Student: A phenylalanine sits among charged residues on one helix of our target, the limonene-1,2-epoxide hydrolase domain-containing protein from a Gammaproteobacteria bacterium. We start with a 64-residue minibinder facing it.

Target sequence: MVNVSLGRNDNERTVLKLIRAMEAGTLEQAAAELCSPEFVWANSGLDTIYGKEHLFRHLASGGFGKQVSILKNMTHFSADILNLATNGDIVFTERIDHHWDASGRDLMTPHICGVSKVVDGKILYFRDFYDVICYEQQPGEPNPEFELTSFRNAQRALVK

Starting binder: QSESERAQEMFEFTTAGSDVFERLAERIEDDDALDRAKEAIFDEFDRNGGEGALEHLREQLAAA

Co-folded model of the target and the binder:
Amino acid sequence: MVNVSLGRNDNERTVLKLIRAMEAGTLEQAAAELCSPEFVWANSGLDTIYGKEHLFRHLASGGFGKQVSILKNMTHFSADILNLATNGDIVFTERIDHHWDASGRDLMTPHICGVSKVVDGKILYFRDFYDVICYEQQPGEPNPEFELTSFRNAQRALVK
Amino acid sequence: QSESERAQEMFEFTTAGSDVFERLAERIEDDDALDRAKEAIFDEFDRNGGEGALEHLREQLAAA
């Protein structure tokens, strides 16, 4: 699970809270609190979501499982935060995101540069840039030691 | 209706309707048919707001 305390300022922590909500399955509630009404959510190669209203519609319609066929059976998400940086209102994250199925297969593992803007404690945009070849990735092997109710991640890479 | 007001109304709708969406998904096995049912419900939201859409969603579940 993403450690929000890795954020070195309020803006970094706000962005990490949104990512942690993705891991917890509470993104809708977190976006209601943390995102501006004009919120923009972008992912490389996919249609950009313009407006928090459309985000809520997207999540209720099945999220990424509808747009990305290899994610159809996704049940859990985790993120490895590798680096953070801030330039004024702009927060950069370097991540590896994981999309797990019920068997603990890692369906898709993009290496991401995320670019977010935070104004007055609200995220105006959250843009993930990565190589779109990941949409053609083969699922990983089942992992019988994977605990779907607890997210273990490589957050220690940032600590180093 | 402002962007903020629409976002809040959609949030209240998706929160109040989440259980009914799950039950509808259990009853409609065909993914394309489920997608069409969901699209009809969001079209109702666009026409009549969250209260109308919630009523329409409950009617769809009762019919399924």

Tutor: That is the target's Phe56, which lies against Met10, Phe11 and Thr14 on the binder's first helix. All structures and binding effects here are predictions and may be mistaken. Every substitution is in the binder, and each candidate is compared with the baseline, the best design so far.

Student: Arg6 forms a salt bridge with target Glu53, Asp35 rests on target Lys66, and Phe45 grazes target Glu53 and Arg57. Tell me what Arg6 to Glu, Asp35 to Ala and Phe45 to Tyr do to affinity.

Tutor: They leave predicted affinity about unchanged, so the baseline stays. Glu6 still touches target Glu53 without the bridge, while Ala35 and Tyr45 make only faint contact. That bridge seems dispensable in this combination.

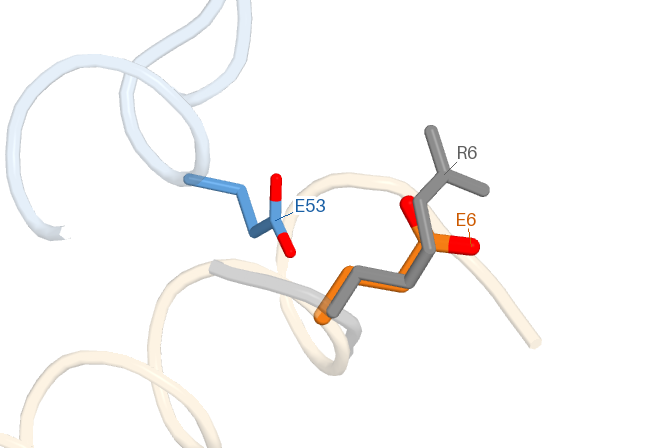
Arg6 to Glu beside target Glu53, with the old side chain gray, the new one orange and the target blue. Here and below, any dashes link polar atoms that lie close in one sampled model; the description keeps to bonds found in a majority of the models.

Student: Glu3 lies against target Pro37 and Glu38, Ser4 touches that same proline, and Glu39 has no steady partner. Would Glu3 to Asp, Ser4 to Ile and Glu39 to Phe be a gain or a loss?

Tutor: A large predicted loss, with no reliable binding pose. Isoleucine may crowd the target's loop, but the substitutions can't be judged separately.

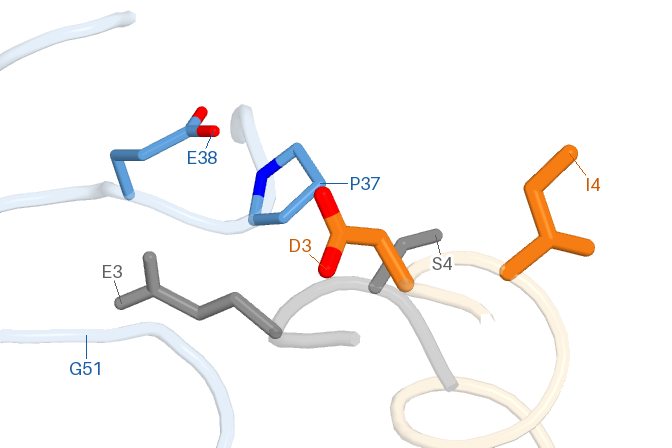
Glu3 to Asp and Ser4 to Ile on the baseline's pose, near target Pro37 and Glu38.

Student: Lys38, on the second helix, brushes target Ala60, Ser61 and Gly62. Any binding benefit from Lys38 to Glu?

Tutor: None. It's a severe predicted liability, and the binder's placement becomes uncertain. A target helix ends here, and its exposed backbone carbonyls would plausibly favor a positive charge over a negative one.

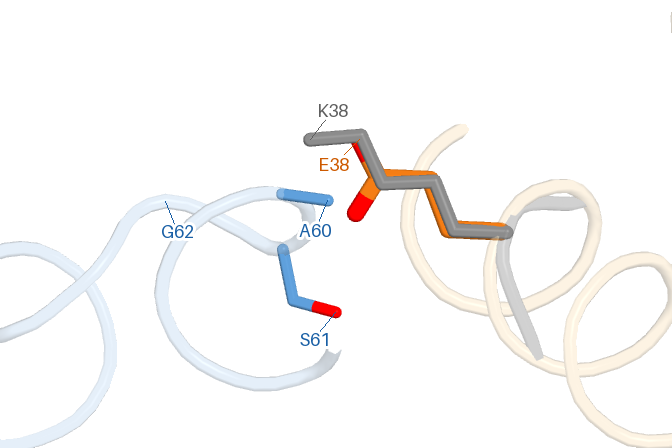
Lys38 to Glu on the baseline's pose, near target Ala60, Ser61 and Gly62.

Student: Phe11 nestles among target Glu28, Gln29, Ala32 and Phe56. What does Phe11 to Ser do, together with Glu3 to Pro by the target's loop and Glu39 to Asp away from the interface?

Tutor: It lowers predicted affinity sharply, leaving no trustworthy pose. Serine would empty the space the ring fills, though the other changes may contribute.

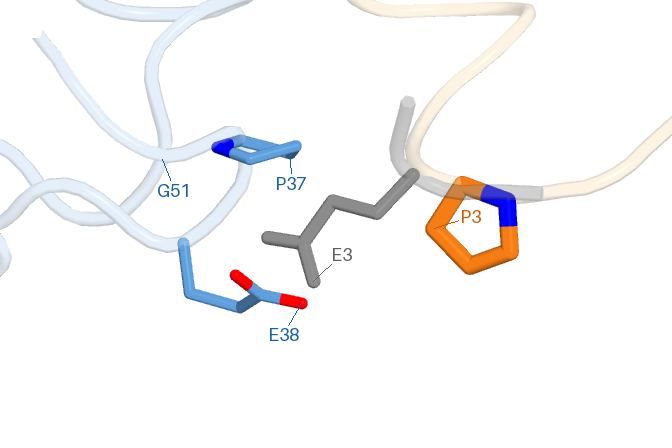
Glu3 to Pro on the baseline's pose, near target Pro37 and Glu38.

Student: Phe42 leans on target Arg57, while Ser4 and Arg6 meet target Pro37 and Glu53. Are Ser4 to Leu, Arg6 to Phe and Phe42 to His a gain or a loss?

Tutor: A heavy loss in the prediction, with no dependable pose. Histidine offers the arginine less nonpolar surface, and phenylalanine can't pair with glutamate, so there are several suspects.

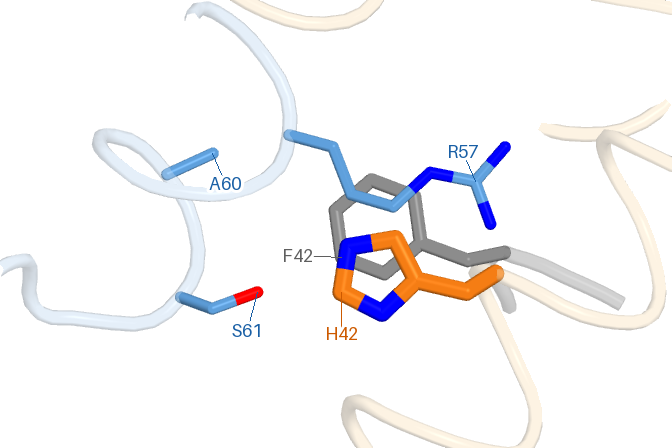
Phe42 to His on the baseline's pose, near target Arg57, Ala60 and Ser61.

Student: Phe45 only skims target Glu53 and Arg57. Any benefit from Phe45 to Pro?

Tutor: No, it's expected to do serious harm, and no clear pose emerges. Proline lacks the backbone hydrogen that a helix needs, so it probably distorts the second helix.

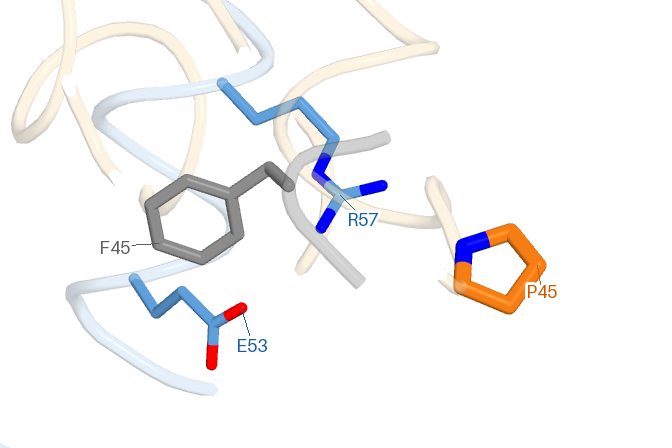
Phe45 to Pro on the baseline's pose, near target Glu53 and Arg57.

Student: Asp35 sits against target Lys66. Tell me what Asp35 to Gln does to affinity.

Tutor: It lowers it in the prediction. Gln35 still touches the lysine, and binder Glu3 leaves the target's loop. Lost charge attraction could matter, but the candidate with Ala35 also lacks both that charge and those loop contacts and holds level, so the cause is unclear.

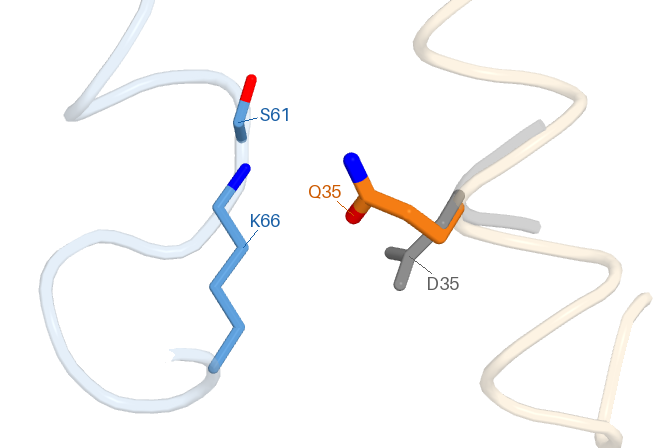
Asp35 to Gln near target Ser61 and Lys66.

Student: Arg6 pairs with target Glu53. Would Arg6 to Tyr be a gain or a loss?

Tutor: A large computed loss, without a credible pose. Since the candidate with Glu6 tolerates losing the bridge, I suspect that a rigid ring fits poorly where flexible side chains can adjust.

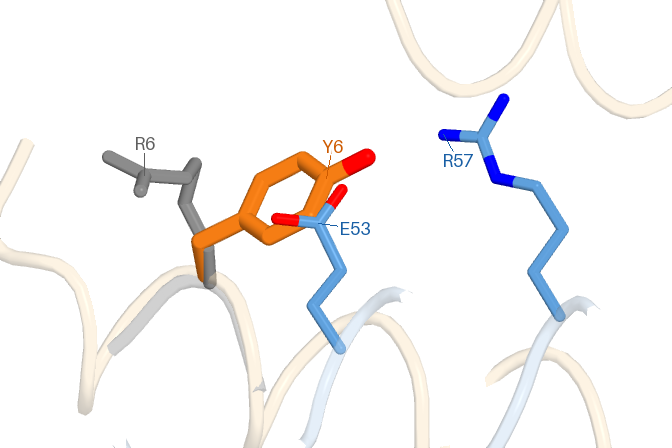
Arg6 to Tyr on the baseline's pose, near target Glu53 and Arg57.

Student: Lys38 has only light contact with target Ala60, Ser61 and Gly62. Any benefit from Lys38 to Arg?

Tutor: Yes, a predicted benefit, and this becomes the baseline. Arg38 settles against target Ser61 and hydrogen-bonds to its backbone. Arginine keeps the positive charge, and its longer reach and extra donors likely suit that helix end.

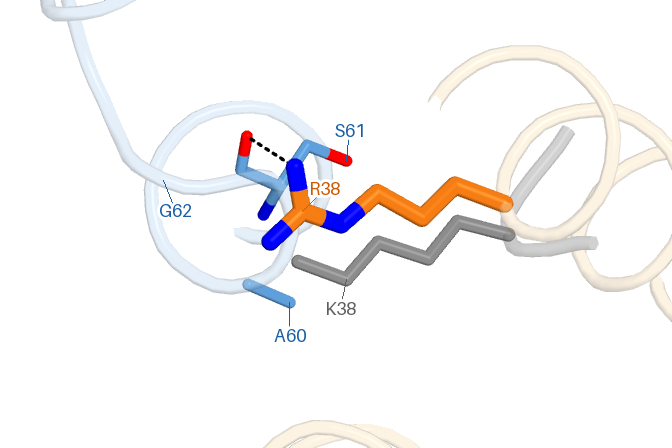
Lys38 to Arg near target Ala60, Ser61 and Gly62.

Student: Glu3 is near the like-charged target Glu38, Phe11 touches target Phe56 and its surroundings, and Phe42 meets target Arg57. What do Glu3 to Lys, Phe11 to Asn and Phe42 to Gln do?

Tutor: They cut predicted affinity steeply, and the pose is unresolved. Any relief of charge repulsion is probably outweighed by replacing both rings with polar amides.

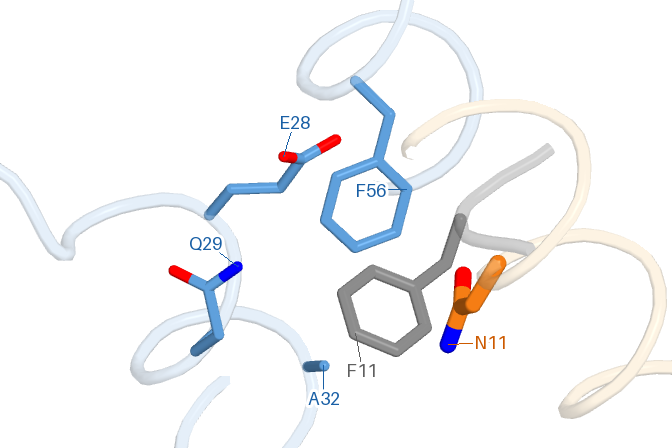
Phe11 to Asn on the baseline's pose, among target Glu28, Gln29, Ala32 and Phe56.

Student: Near Phe11 and its patch, Thr15 grazes target Glu28. Asp46 bridges to target Arg57, close to target Glu53. Gain or loss for Phe11 to Leu, Thr15 to Tyr and Asp46 to Ala?

Tutor: A major predicted loss, with no convincing pose. Leucine may not replace a flat ring, tyrosine adds bulk, and alanine can't form the bridge. Any of them could be responsible.

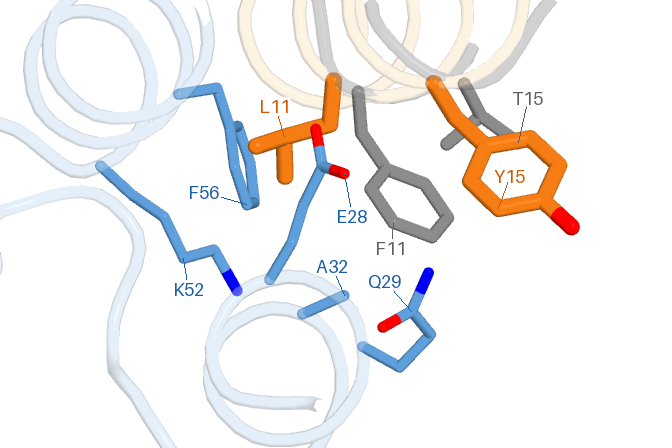
Phe11 to Leu and Thr15 to Tyr on the baseline's pose, near target Glu28, Gln29 and Phe56.

Student: Given that Thr15 hardly reaches target Glu28, is there any benefit from Thr15 to His alone?

Tutor: None. It's a serious predicted liability, and the binder finds no definite position. A ring may fit badly here, but so faint an original contact doesn't explain the effect.

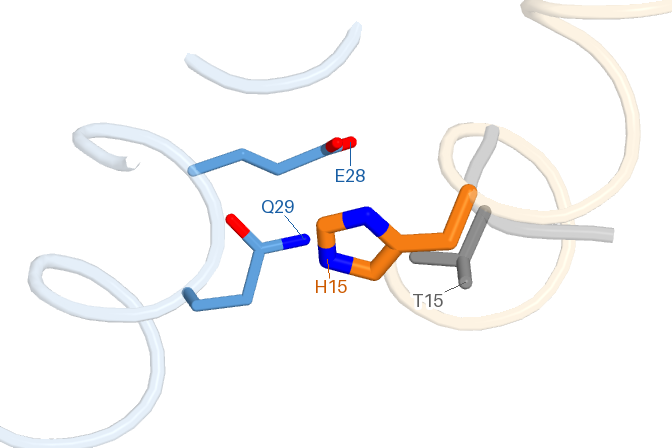
Thr15 to His on the baseline's pose, near target Glu28 and Gln29.

Student: Ala7 is tucked against target Lys52, between Glu3 near target Glu38 and Phe11 on target Phe56. Tell me what Glu3 to Val, Ala7 to Glu and Phe11 to His do.

Tutor: They greatly lower modelled affinity, and the pose can't be trusted. Glutamate may be too large for alanine's space, and histidine is more polar than phenylalanine, but neither is tested alone.

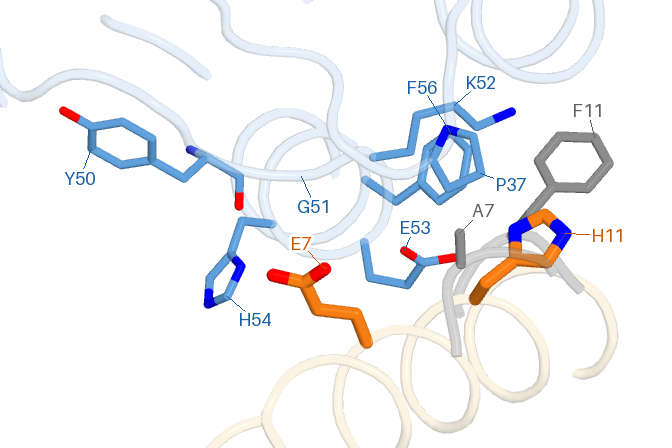
Phe11 to His and Ala7 to Glu near target Lys52, Glu53 and Phe56.

Student: Glu3 is near target Glu38, Glu9 has no steady partner, and Phe45 skims target Arg57. Would Glu3 to Pro, Glu9 to Gln and Phe45 to Tyr be a gain or a loss?

Tutor: A large predicted loss, and the binder shifts position. Pro3 grazes target Pro37 and Glu38, Gln9 stays free, and Tyr45 brushes target Glu53 and Arg57. Proline might alter the start of the helix, though these contacts don't settle it.

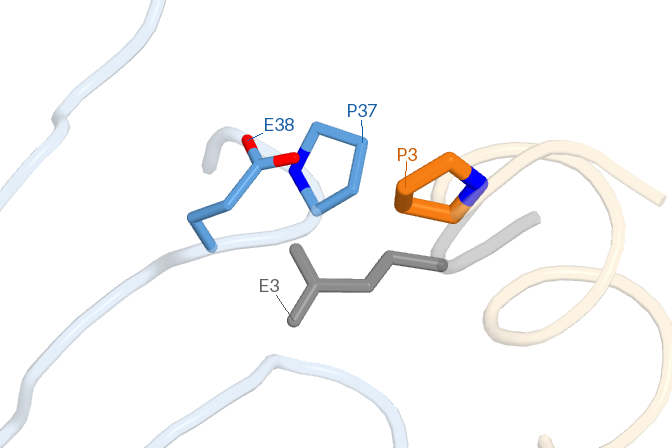
Glu3 to Pro near target Pro37 and Glu38.

Student: Thr14 hydrogen-bonds to target Glu28 and lies on target Phe56 and Ala60. Ser18 has no steady contact, and Phe45 skims target Arg57. Any benefit from Thr14 to Val, Ser18 to Arg and Phe45 to Tyr?

Tutor: Yes, a computed benefit, and all three join Arg38 in the baseline. Val14 gives up the hydrogen bond but keeps the packing, Arg18 forms a salt bridge with target Glu28, and Tyr45 stays peripheral. Plausibly valine suits the nonpolar patch while arginine takes over the glutamate, though none can be credited alone.

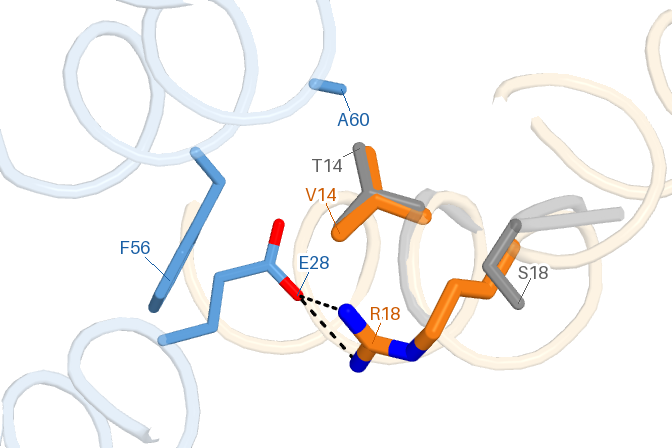
Thr14 to Val and Ser18 to Arg near target Glu28, Phe56 and Ala60.

Student: Phe21 now rests on target Ala60. What does Phe21 to Tyr do to affinity?

Tutor: It lowers the predicted affinity. Tyr21 scarcely reaches the alanine, and binder Asp35 loses the salt bridge it has with target Lys66 in this baseline. The added hydroxyl may suit this nonpolar spot poorly and nudge the binder.

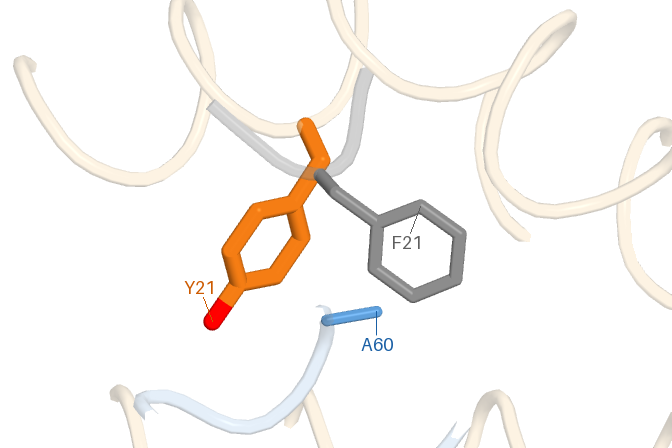
Phe21 to Tyr beside target Ala60.

Student: Ser4 touches target Pro37, while Thr15 and Asp19 have no steady partners in this baseline. Gain or loss for Ser4 to Asp, Thr15 to Arg and Asp19 to Pro?

Tutor: Neither one in the prediction, so the baseline stays. Asp4 keeps the proline contact, Arg15 brushes target Glu28 and Gln29, and Pro19 makes no steady contact. Binder Phe21 and Asp35 lose their packing, and Arg38 loses its hydrogen bond and nears the like-charged target Lys66. The contacts don't show why this costs so little.

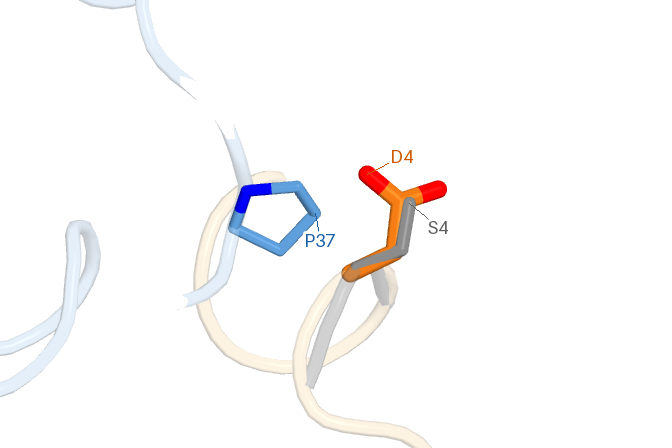
Ser4 to Asp beside target Pro37.

Student: Glu3 meets target Pro37 and Glu38, Ala7 meets target Lys52, and Arg38 bonds to the backbone of target Ser61. Any benefit from Glu3 to Tyr, Ala7 to Ser and Arg38 to Glu?

Tutor: None. It's a severe predicted liability, with no reliable pose. Glutamate at binder position 38 is already damaging alone in the starting design, which makes it the leading suspect.

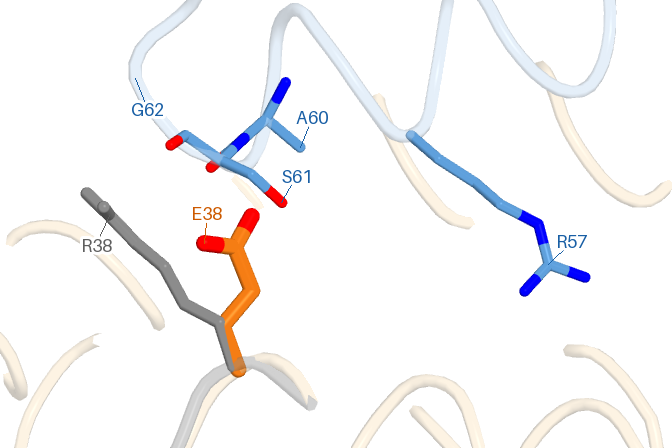
Arg38 to Glu on the baseline's pose, near target Ala60, Ser61 and Gly62.

Student: Ser4 lies against target Pro37. Tell me what Ser4 to Asp does by itself.

Tutor: It leaves predicted affinity essentially unchanged, and we keep serine. Asp4 makes the same contact, suggesting that either small polar residue will do.

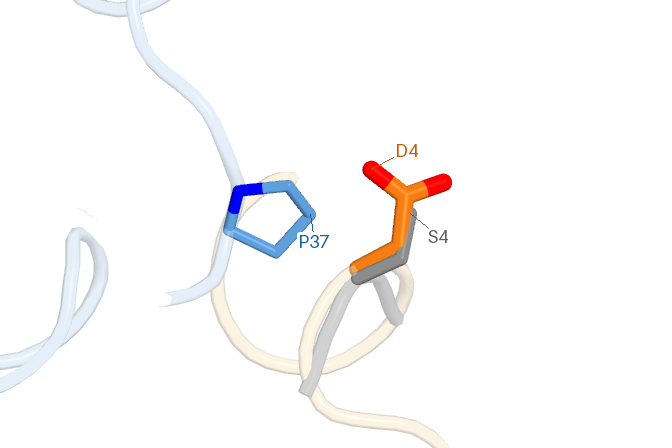
Ser4 to Asp next to target Pro37.

Student: Which design comes out best overall?

Tutor: The one with Thr14 to Val, Ser18 to Arg, Lys38 to Arg and Phe45 to Tyr. It is predicted to bind far better than the start, and its interface is modelled with confidence.

Final binder: QSESERAQEMFEFVTAGRDVFERLAERIEDDDALDRAREAIFDEYDRNGGEGALEHLREQLAAA

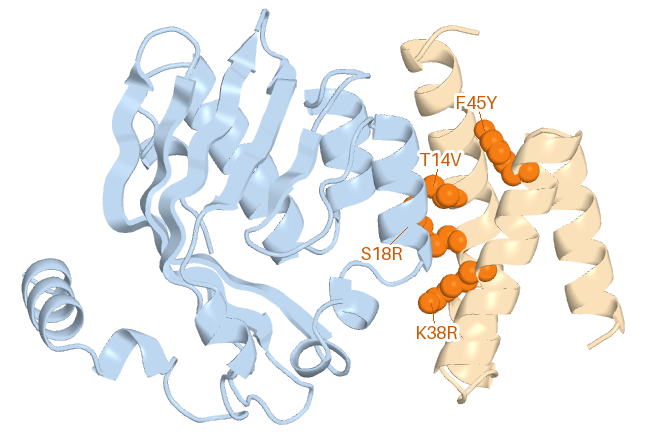
The final complex, with the target pale blue, the binder pale orange and the side chains that differ from the start as orange spheres.

Student: So what does this target want from a binder?

Tutor: The predictions favor a nonpolar center over target Phe56 and Ala60, made of binder Met10, Phe11, Val14 and Phe21. Every candidate that replaces Phe11 fares badly, though always with other substitutions present, and Met10 is never varied. Small Ala7 fits against target Lys52, and Phe42 covers target Arg57.

Around that center, they favor binder Arg38 at the backbone of target Ser61, the clearest single improvement, and Arg18 opposite target Glu28, which arrives together with Val14 and Tyr45. The best design also pairs its Arg6, Asp31, Asp35 and Asp46 with target Glu53, Lys72, Lys66 and Arg57, respectively, though not every bridge seems essential. Binder position 4 accepts serine or aspartate.

In the binder, the predictions argue against glutamate at 38, proline at 45, rings at 6 and 15, glutamine at 35 and tyrosine at 21. Even positions that hardly touch the target can matter a great deal.